# Fitting a minibinder to a *Heligmosomoides polygyrus* Sushi domain protein

A phenylalanine projects from a strand of the target, a Sushi domain-containing protein from *Heligmosomoides polygyrus*. It shares the binding site with a hydrophobic helical patch and several charged loop residues. All structures and binding changes here are computed by a model, not measured.

Target sequence: MFSLPILLGSLTITSAYLAGCGPYILRNSTPFDTLKYSRQPEDGEYQHGTYVNLLCSSGPVVEGKDETACNNGEWLEPLGRCPHMCRVAVLWLKWHFRPDKVTPGQTKNELQAHLAQRVGKCYNSYSGKTDSITFTCRDGFWDPSVVCPQ

Starting 94-residue minibinder: MEKEFEKLAKLAIELLKKSKLSKEEKKDIYDLIKEIIKDDLNPEDKYRDFYQIFAILLEANGFKAPSKEIIKTIYKEQEKEVPPIIEYLKKKIK

In silico complex, binder last:
């Protein structure tokens, strides 16, 4: 075995070429997904050692990794998912319950990326002051979830 | 799935009508519900918008809005089943 395969030994040792991987398949594909591979595929496969990055137009990757690698026919770790974006008009509804709210109007369909922030102003009847509340978009939900006190 | 969005919208409109919100506030929320239904956005984004609208409408009707964690539990994070969310909301309104 070893004497003859080592004379042709690149065949036995080149049979240690590690298997490539098929394209990475996202479990929860969205229109926001972009997969960026470190290498071009050959015959529809990515060679061992190729890494793939998950890029999201909606914000930083959530609930998982933004990078994984092909290891001998298998992607090492599952990638995470692209976050959901937040609708600005939903945030402005939270201001309906304060006496001095500003009407949102013109931006009903405007979206904000994950982790984008918007400052809201709420009248606090207990303090008699207008308080500033910073809302952060977190995976399609404005955080905090509260409405302005009435 | 479009049929489920219509069910969510009808339930939201039902809550809106029962609320003691002003006529102007009701119009604003009604118009937003219509815009969300017509939007070409990803269905998962629409469900998140509706949850946040329901939270507002529940509080406007004197109910405590459910937390995001409760809604994620019902949706199983992947928003696989709308009927359990509708049944949960119906019980809250009762």

That phenylalanine, target Phe141, meets binder Arg48, Tyr51 and Gln52 from helix 3 and Lys68 from helix 4. The binder's helix 2 lies across target Arg87, Ala89, Val90 and Leu93. Each variant is made from and compared with the current lead, the best design so far, initially the starting sequence. Substitutions always refer to the binder.

## E25T, E35R, D39G and E77R

Do E25T, E35R, D39G and E77R together improve, impair or maintain binding? They likely impair it greatly.

In the lead, binder loop residue Asp39 forms a salt bridge with target Arg87, while the three glutamates make little or no contact. Losing that bridge and placing an arginine near target Lys108 may both hurt, but the variant cannot be placed reliably on the target, so its contacts are unknown.

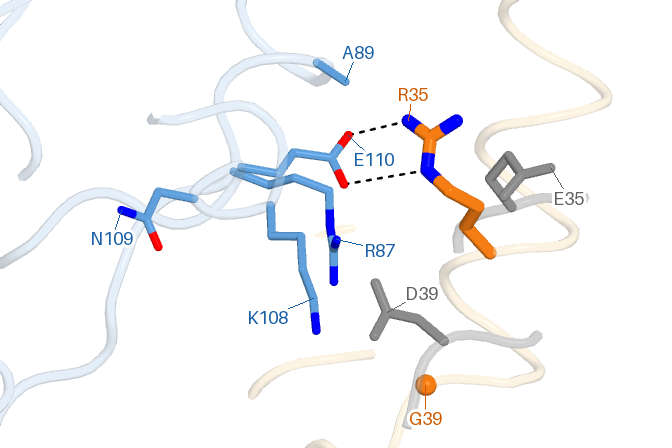
E35R and D39G near target Arg87, Lys108 and Asn109, with old side chains gray, new ones orange and target residues blue. Each close-up shows one of several predicted models, with close polar atoms joined by dashes; the description keeps to bonds found in a majority of the models.

## Q52E and I56T

What is the verdict on Q52E with I56T: tighter, looser or the same? Looser, the model predicts.

On helix 3, binder Gln52 hydrogen-bonds to the backbone of target Gly140 and Trp142 and rests against Phe141. Glu52 trades these contacts for a salt bridge with target Lys94. Binder Thr56 keeps isoleucine's contact with target Leu93 but loses Lys94. New polar contacts, here and on helix 2, apparently cannot repay the losses.

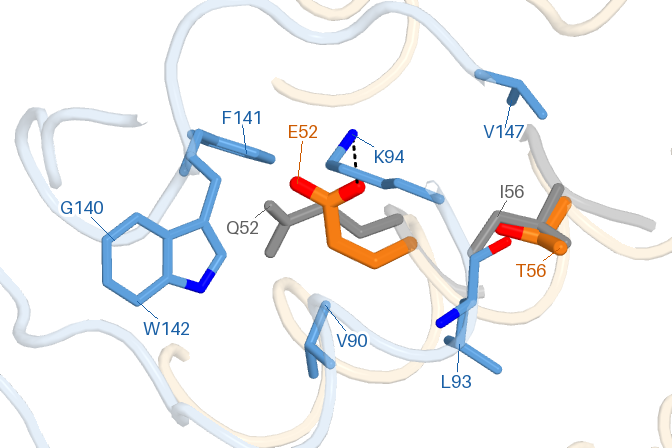
Q52E and I56T among target Leu93, Lys94, Gly140, Phe141 and Trp142.

## D39S and E59A

Say we build in D39S and E59A: gain, loss or no real change in binding? A predicted loss.

Binder Ser39 gives up the salt bridge with target Arg87 and finds no steady replacement. Binder position 59 only grazes target Val147 before and after, making the loop substitution the likelier cause.

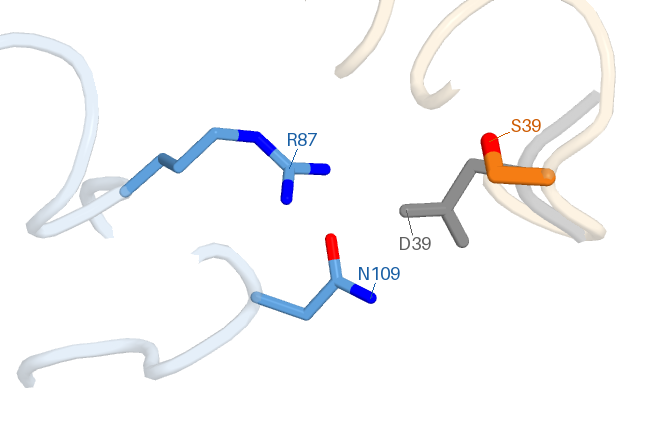
D39S beside target Arg87 and Asn109.

## E25H

So if we introduce E25H, does binding go down? No, it is predicted to hold steady.

Binder Glu25, on helix 2, brushes target His96, and histidine settles more fully against it. Elsewhere, binder Lys72 approaches the like-charged target Arg81, possibly offsetting any benefit. The substitution is not kept.

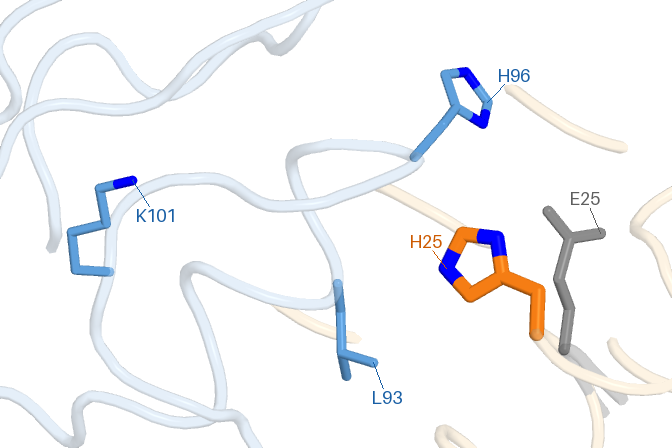
E25H with target Leu93, His96 and Lys101.

## E25T, L32M, I36D and D45W

Do E25T, L32M, I36D and D45W leave the target more firmly bound than the current lead does? No, less firmly in the model.

In the lead, binder Leu32 covers the hydrophobic patch, Ile36 leans on target Arg87, and binder Asp45 hydrogen-bonds to target His84. A charge replacing isoleucine or a bulky ring replacing aspartate could disturb this fit, but no dependable bound structure emerges to show how.

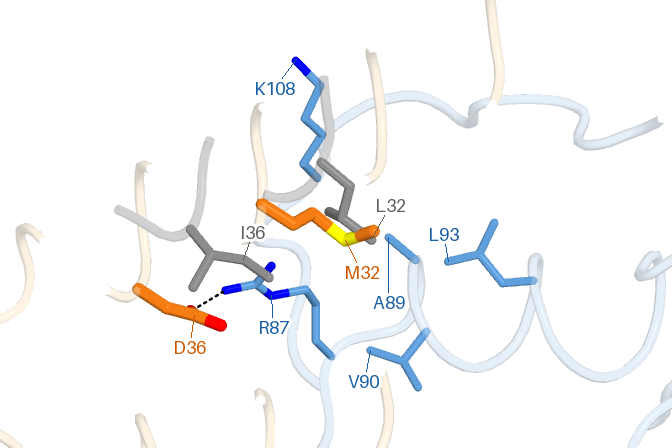
L32M and I36D near target Arg87, Ala89, Val90 and Leu93.

## L32F, D45V, D49F and I56A

Could L32F, D45V, D49F and I56A weaken the interaction? Yes, they likely weaken it severely.

Binder Asp49 normally forms a salt bridge with target Arg87, which phenylalanine cannot do. Valine likewise cannot supply binder Asp45's side-chain hydrogen bond, and the other substitutions resize side chains facing target Leu93. The modelled complex is too uncertain to apportion blame.

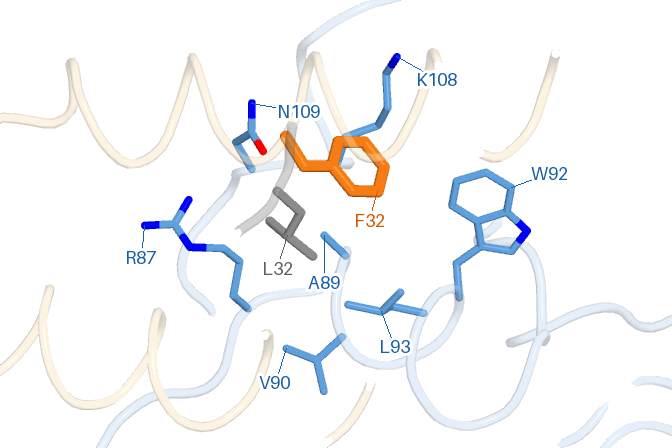
L32F among target Ala89, Val90, Trp92 and Leu93.

## L41Q and R48V

Would you expect L41Q with R48V to improve, impair or maintain binding? The pair likely impairs it sharply.

Binder Leu41 touches target Leu111. Binder Arg48 does much more, lying along target His84, Gly140 and Phe141 while engaging both the charge and the backbone of Asp139. Valine has neither the reach nor the polar tip for this, a plausible cause, though the variant's placement is unresolved.

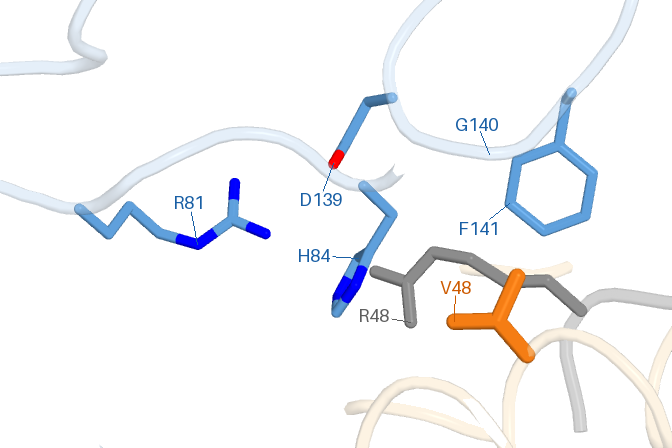
R48V with target Arg81, His84, Asp139, Gly140 and Phe141.

## D39N and K68R

Is binding tighter, looser or the same with D39N and K68R? About the same, as computed.

Binder Asn39 exchanges the salt bridge to target Arg87 for a hydrogen bond to Asn109, which binder Glu35 now also engages. Binder Arg68 stays against target Phe141 and adds a salt bridge to Asp143. Gains and losses may cancel, and the starting design remains the lead.

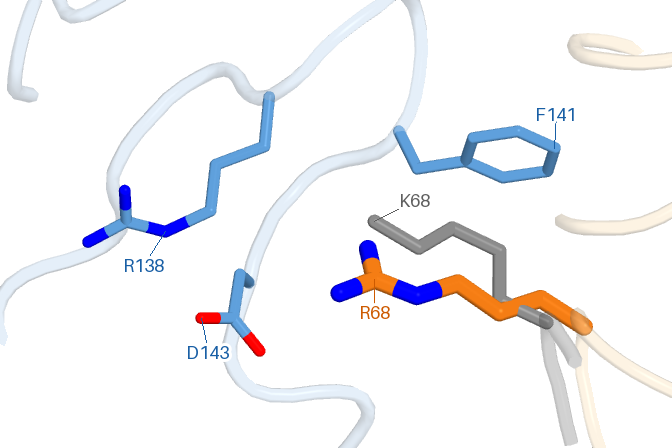
K68R beside target Arg138, Phe141 and Asp143.

## D45Q

Suppose the binder carries D45Q: gain, loss or no real change? A gain in predicted binding.

On helix 3, binder Asp45 hydrogen-bonds to target His84, whereas the longer, neutral glutamine bonds to the backbone of target Met85. Binder Ile56 also gains contact with target Val147, and binder Lys68 pairs with target Asp143, suggesting a better-seated binder. This variant becomes the current lead.

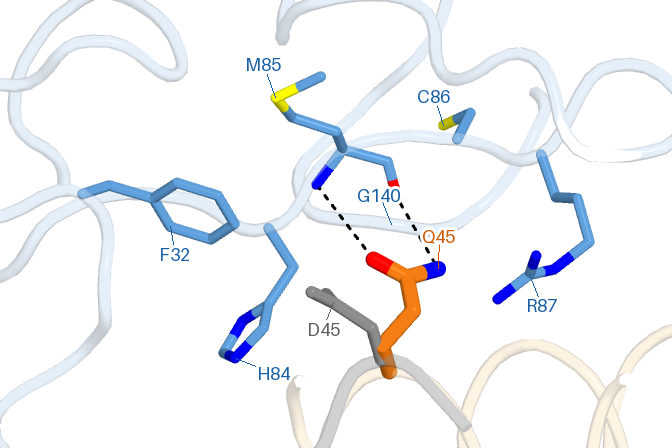
D45Q near target His84, Met85, Cys86 and Arg87.

## I29L and L32Y

If we now add I29L and L32Y, does binding go down? Yes, it is predicted to drop.

Binder Ile29 and Leu32 both rest on target Leu93. Leu29 makes no steady contact, and Tyr32 retains only target Ala89. Poorer packing around target Leu93 probably outweighs a new salt bridge between binder Asp28 and target Lys108.

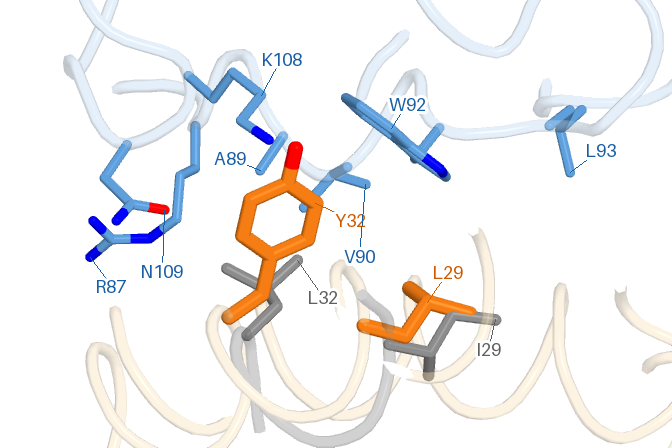
I29L and L32Y with target Ala89, Val90, Leu93 and Lys108.

## Y51L and Y75M

Is the target held more firmly with Y51L and Y75M than by the current lead? Yes, more firmly, by prediction.

Binder Leu51 preserves tyrosine's contact with target Phe141. On helix 4, binder Met75 now reaches that ring too, where Tyr75 had no steady contact. Flexible nonpolar side chains may fit around it better, although neither substitution is tested alone. Both join D45Q in the current lead.

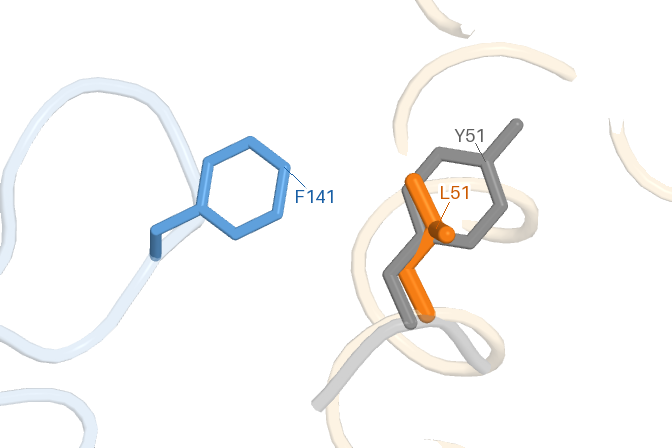
Y51L beside target Phe141.

## L41D

Could L41D weaken the interaction? That is unlikely, as predicted binding stays similar.

Binder Leu41 contacts target Leu111 from a loop, while aspartate merely skims target Pro31. Either the leucine contributes little, or a new salt bridge between binder Glu24 and target Arg98 compensates. The lead keeps leucine.

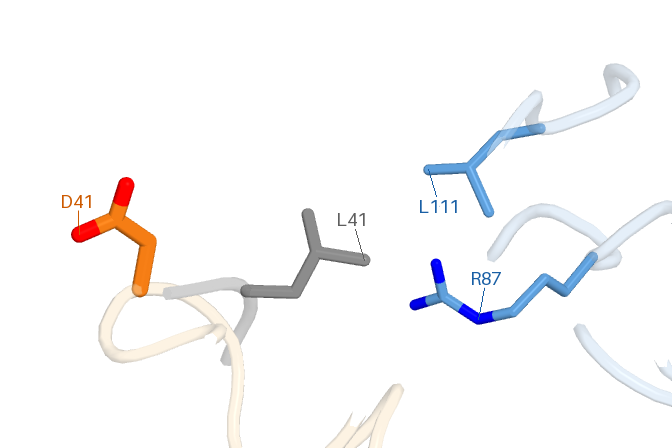
L41D with target Arg87 and Leu111.

## D28F and Q52M

Should D28F with Q52M improve, impair or maintain binding? It likely impairs it substantially.

Binder Asp28 scarcely reaches target Lys108, while phenylalanine presses against both Lys108 and Leu93. Binder Met52 keeps glutamine's packing against target Val90 and Phe141 but loses the backbone hydrogen bonds to Gly140 and Trp142. The Q52E variant loses them too, suggesting that they matter more than extra packing, though neither variant isolates position 52.

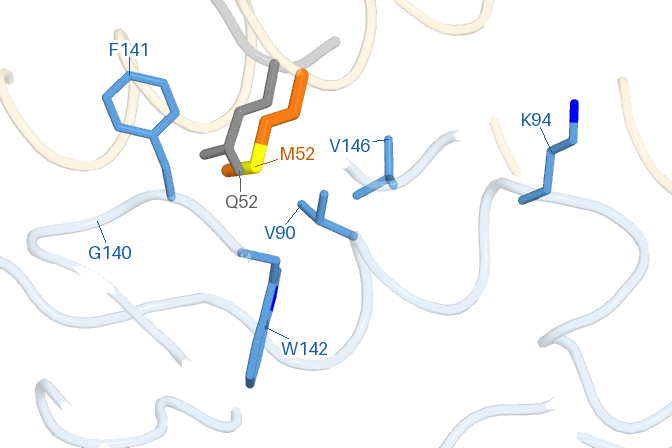
Q52M among target Val90, Gly140, Phe141 and Trp142.

## E25Y, D28K, L32T and K38Q

What is your verdict on E25Y, D28K, L32T and K38Q: tighter, looser or the same? Tighter, according to the model.

Where binder Glu25 only brushes target His96, tyrosine lies against target Leu93 and Phe97 and hydrogen-bonds to the Leu93 backbone. Binder Thr32 keeps target Ala89 and Leu93 but releases Val90, which binder Asp49 regains. Binder Lys28 and Gln38 make only glancing contacts. Tyrosine's ring and hydroxyl offer a plausible explanation, but the credit belongs to the group, and all four enter the current lead.

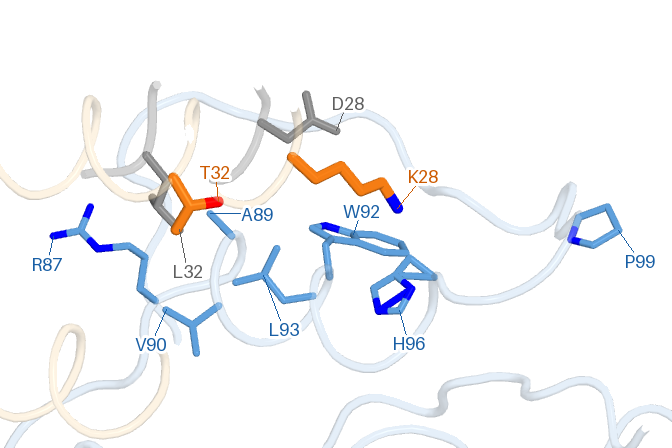
L32T and D28K near target Ala89, Val90, Trp92 and Leu93.

## I36L and R48Q

Say we introduce I36L and R48Q: gain, loss or no real change? A large loss of predicted binding.

Binder Leu36 meets target Arg87 just as isoleucine does. Binder Gln48 still lies along target His84, Gly140 and Phe141, but lacks arginine's positive charge and its hydrogen bond to the Asp139 backbone. Packing alone seems insufficient here, though binder Thr32 and Ile71 also lose contacts.

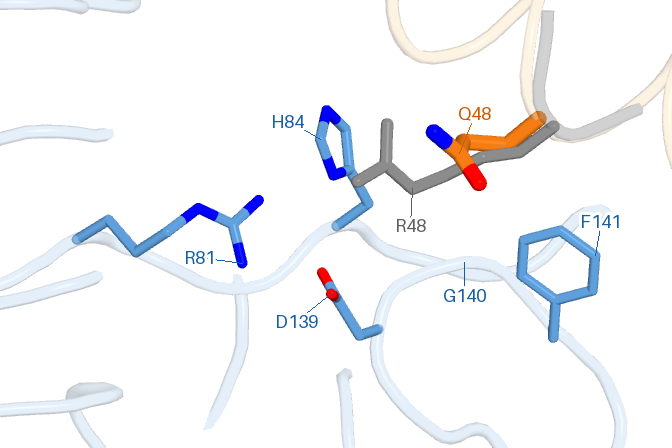
R48Q beside target His84, Asp139, Gly140 and Phe141.

## Y25Q, T32I, E35Y and R48N

So with Y25Q, T32I, E35Y and R48N, does binding go down? Yes, it is expected to drop steeply.

Binder Gln25 loses tyrosine's hold on target Leu93, and binder Asn48 loses target His84 and Asp139. Binder Ile32 keeps threonine's contacts, while Tyr35 adds packing against target Lys108 and Asn109. The losses at binder positions 25 and 48 probably dominate, and the lead stands.

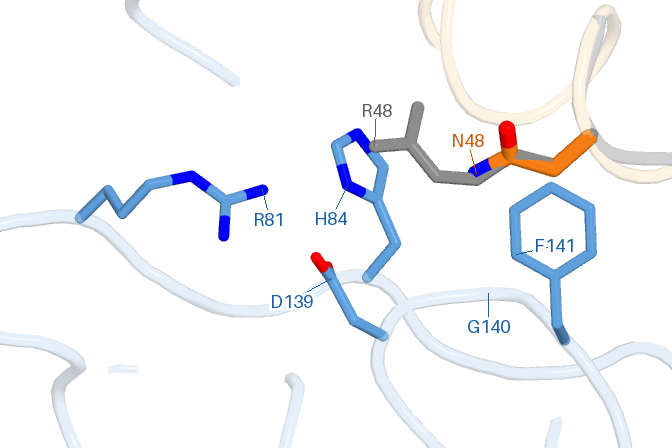
R48N with target His84, Asp139, Gly140 and Phe141.

## What this target wants from a binder

The best design carries E25Y, D28K, L32T, K38Q, D45Q, Y51L and Y75M. It is predicted to bind far better than the start, with a confidently modelled interface.

Final sequence: MEKEFEKLAKLAIELLKKSKLSKEYKKKIYDTIKEIIQDDLNPEQKYRDFLQIFAILLEANGFKAPSKEIIKTIMKEQEKEVPPIIEYLKKKIK

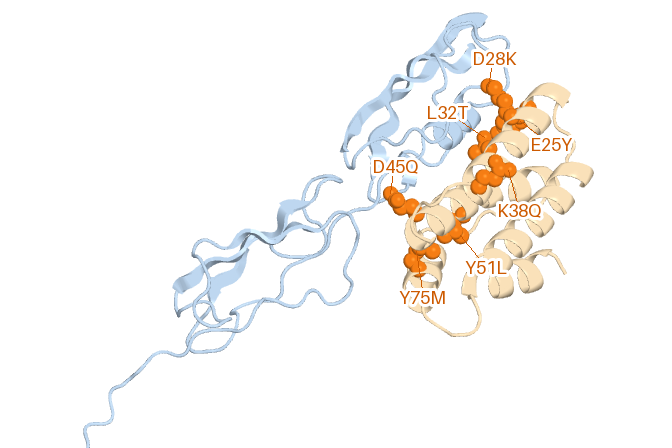
The final complex, with the target pale blue, the binder pale orange and side chains that differ from the start as orange spheres.

The predictions favor polar side chains on helix 3 that reach the target's backbone: binder Arg48 for target Asp139, and binder Gln52 for target Gly140 and Trp142. Every variant replacing either fares worse, though always alongside other substitutions. Binder Gln45 is the only individually demonstrated gain, yet its bond to target Met85 is not among the final contacts.

Around these, the predictions favor nonpolar packing. Binder Tyr25, Ile29, Thr32, Ile53 and Ile56 surround target Leu93, with the tyrosine adding a backbone hydrogen bond. Binder Leu51 and Ile71 meet target Phe141; binder Met75 is favored jointly with Leu51, although its own contact does not persist. Target Arg87 is paired with the acidic binder residues Asp39 and Asp49, while binder position 41 tolerates leucine or aspartate.

The predictions disfavor variants that shorten binder Arg48, remove the amide of Gln52, put an aromatic ring at position 32, or reduce Asp39 to glycine or serine. Added packing elsewhere does not rescue variants that lose the backbone hydrogen bonds from positions 48 or 52.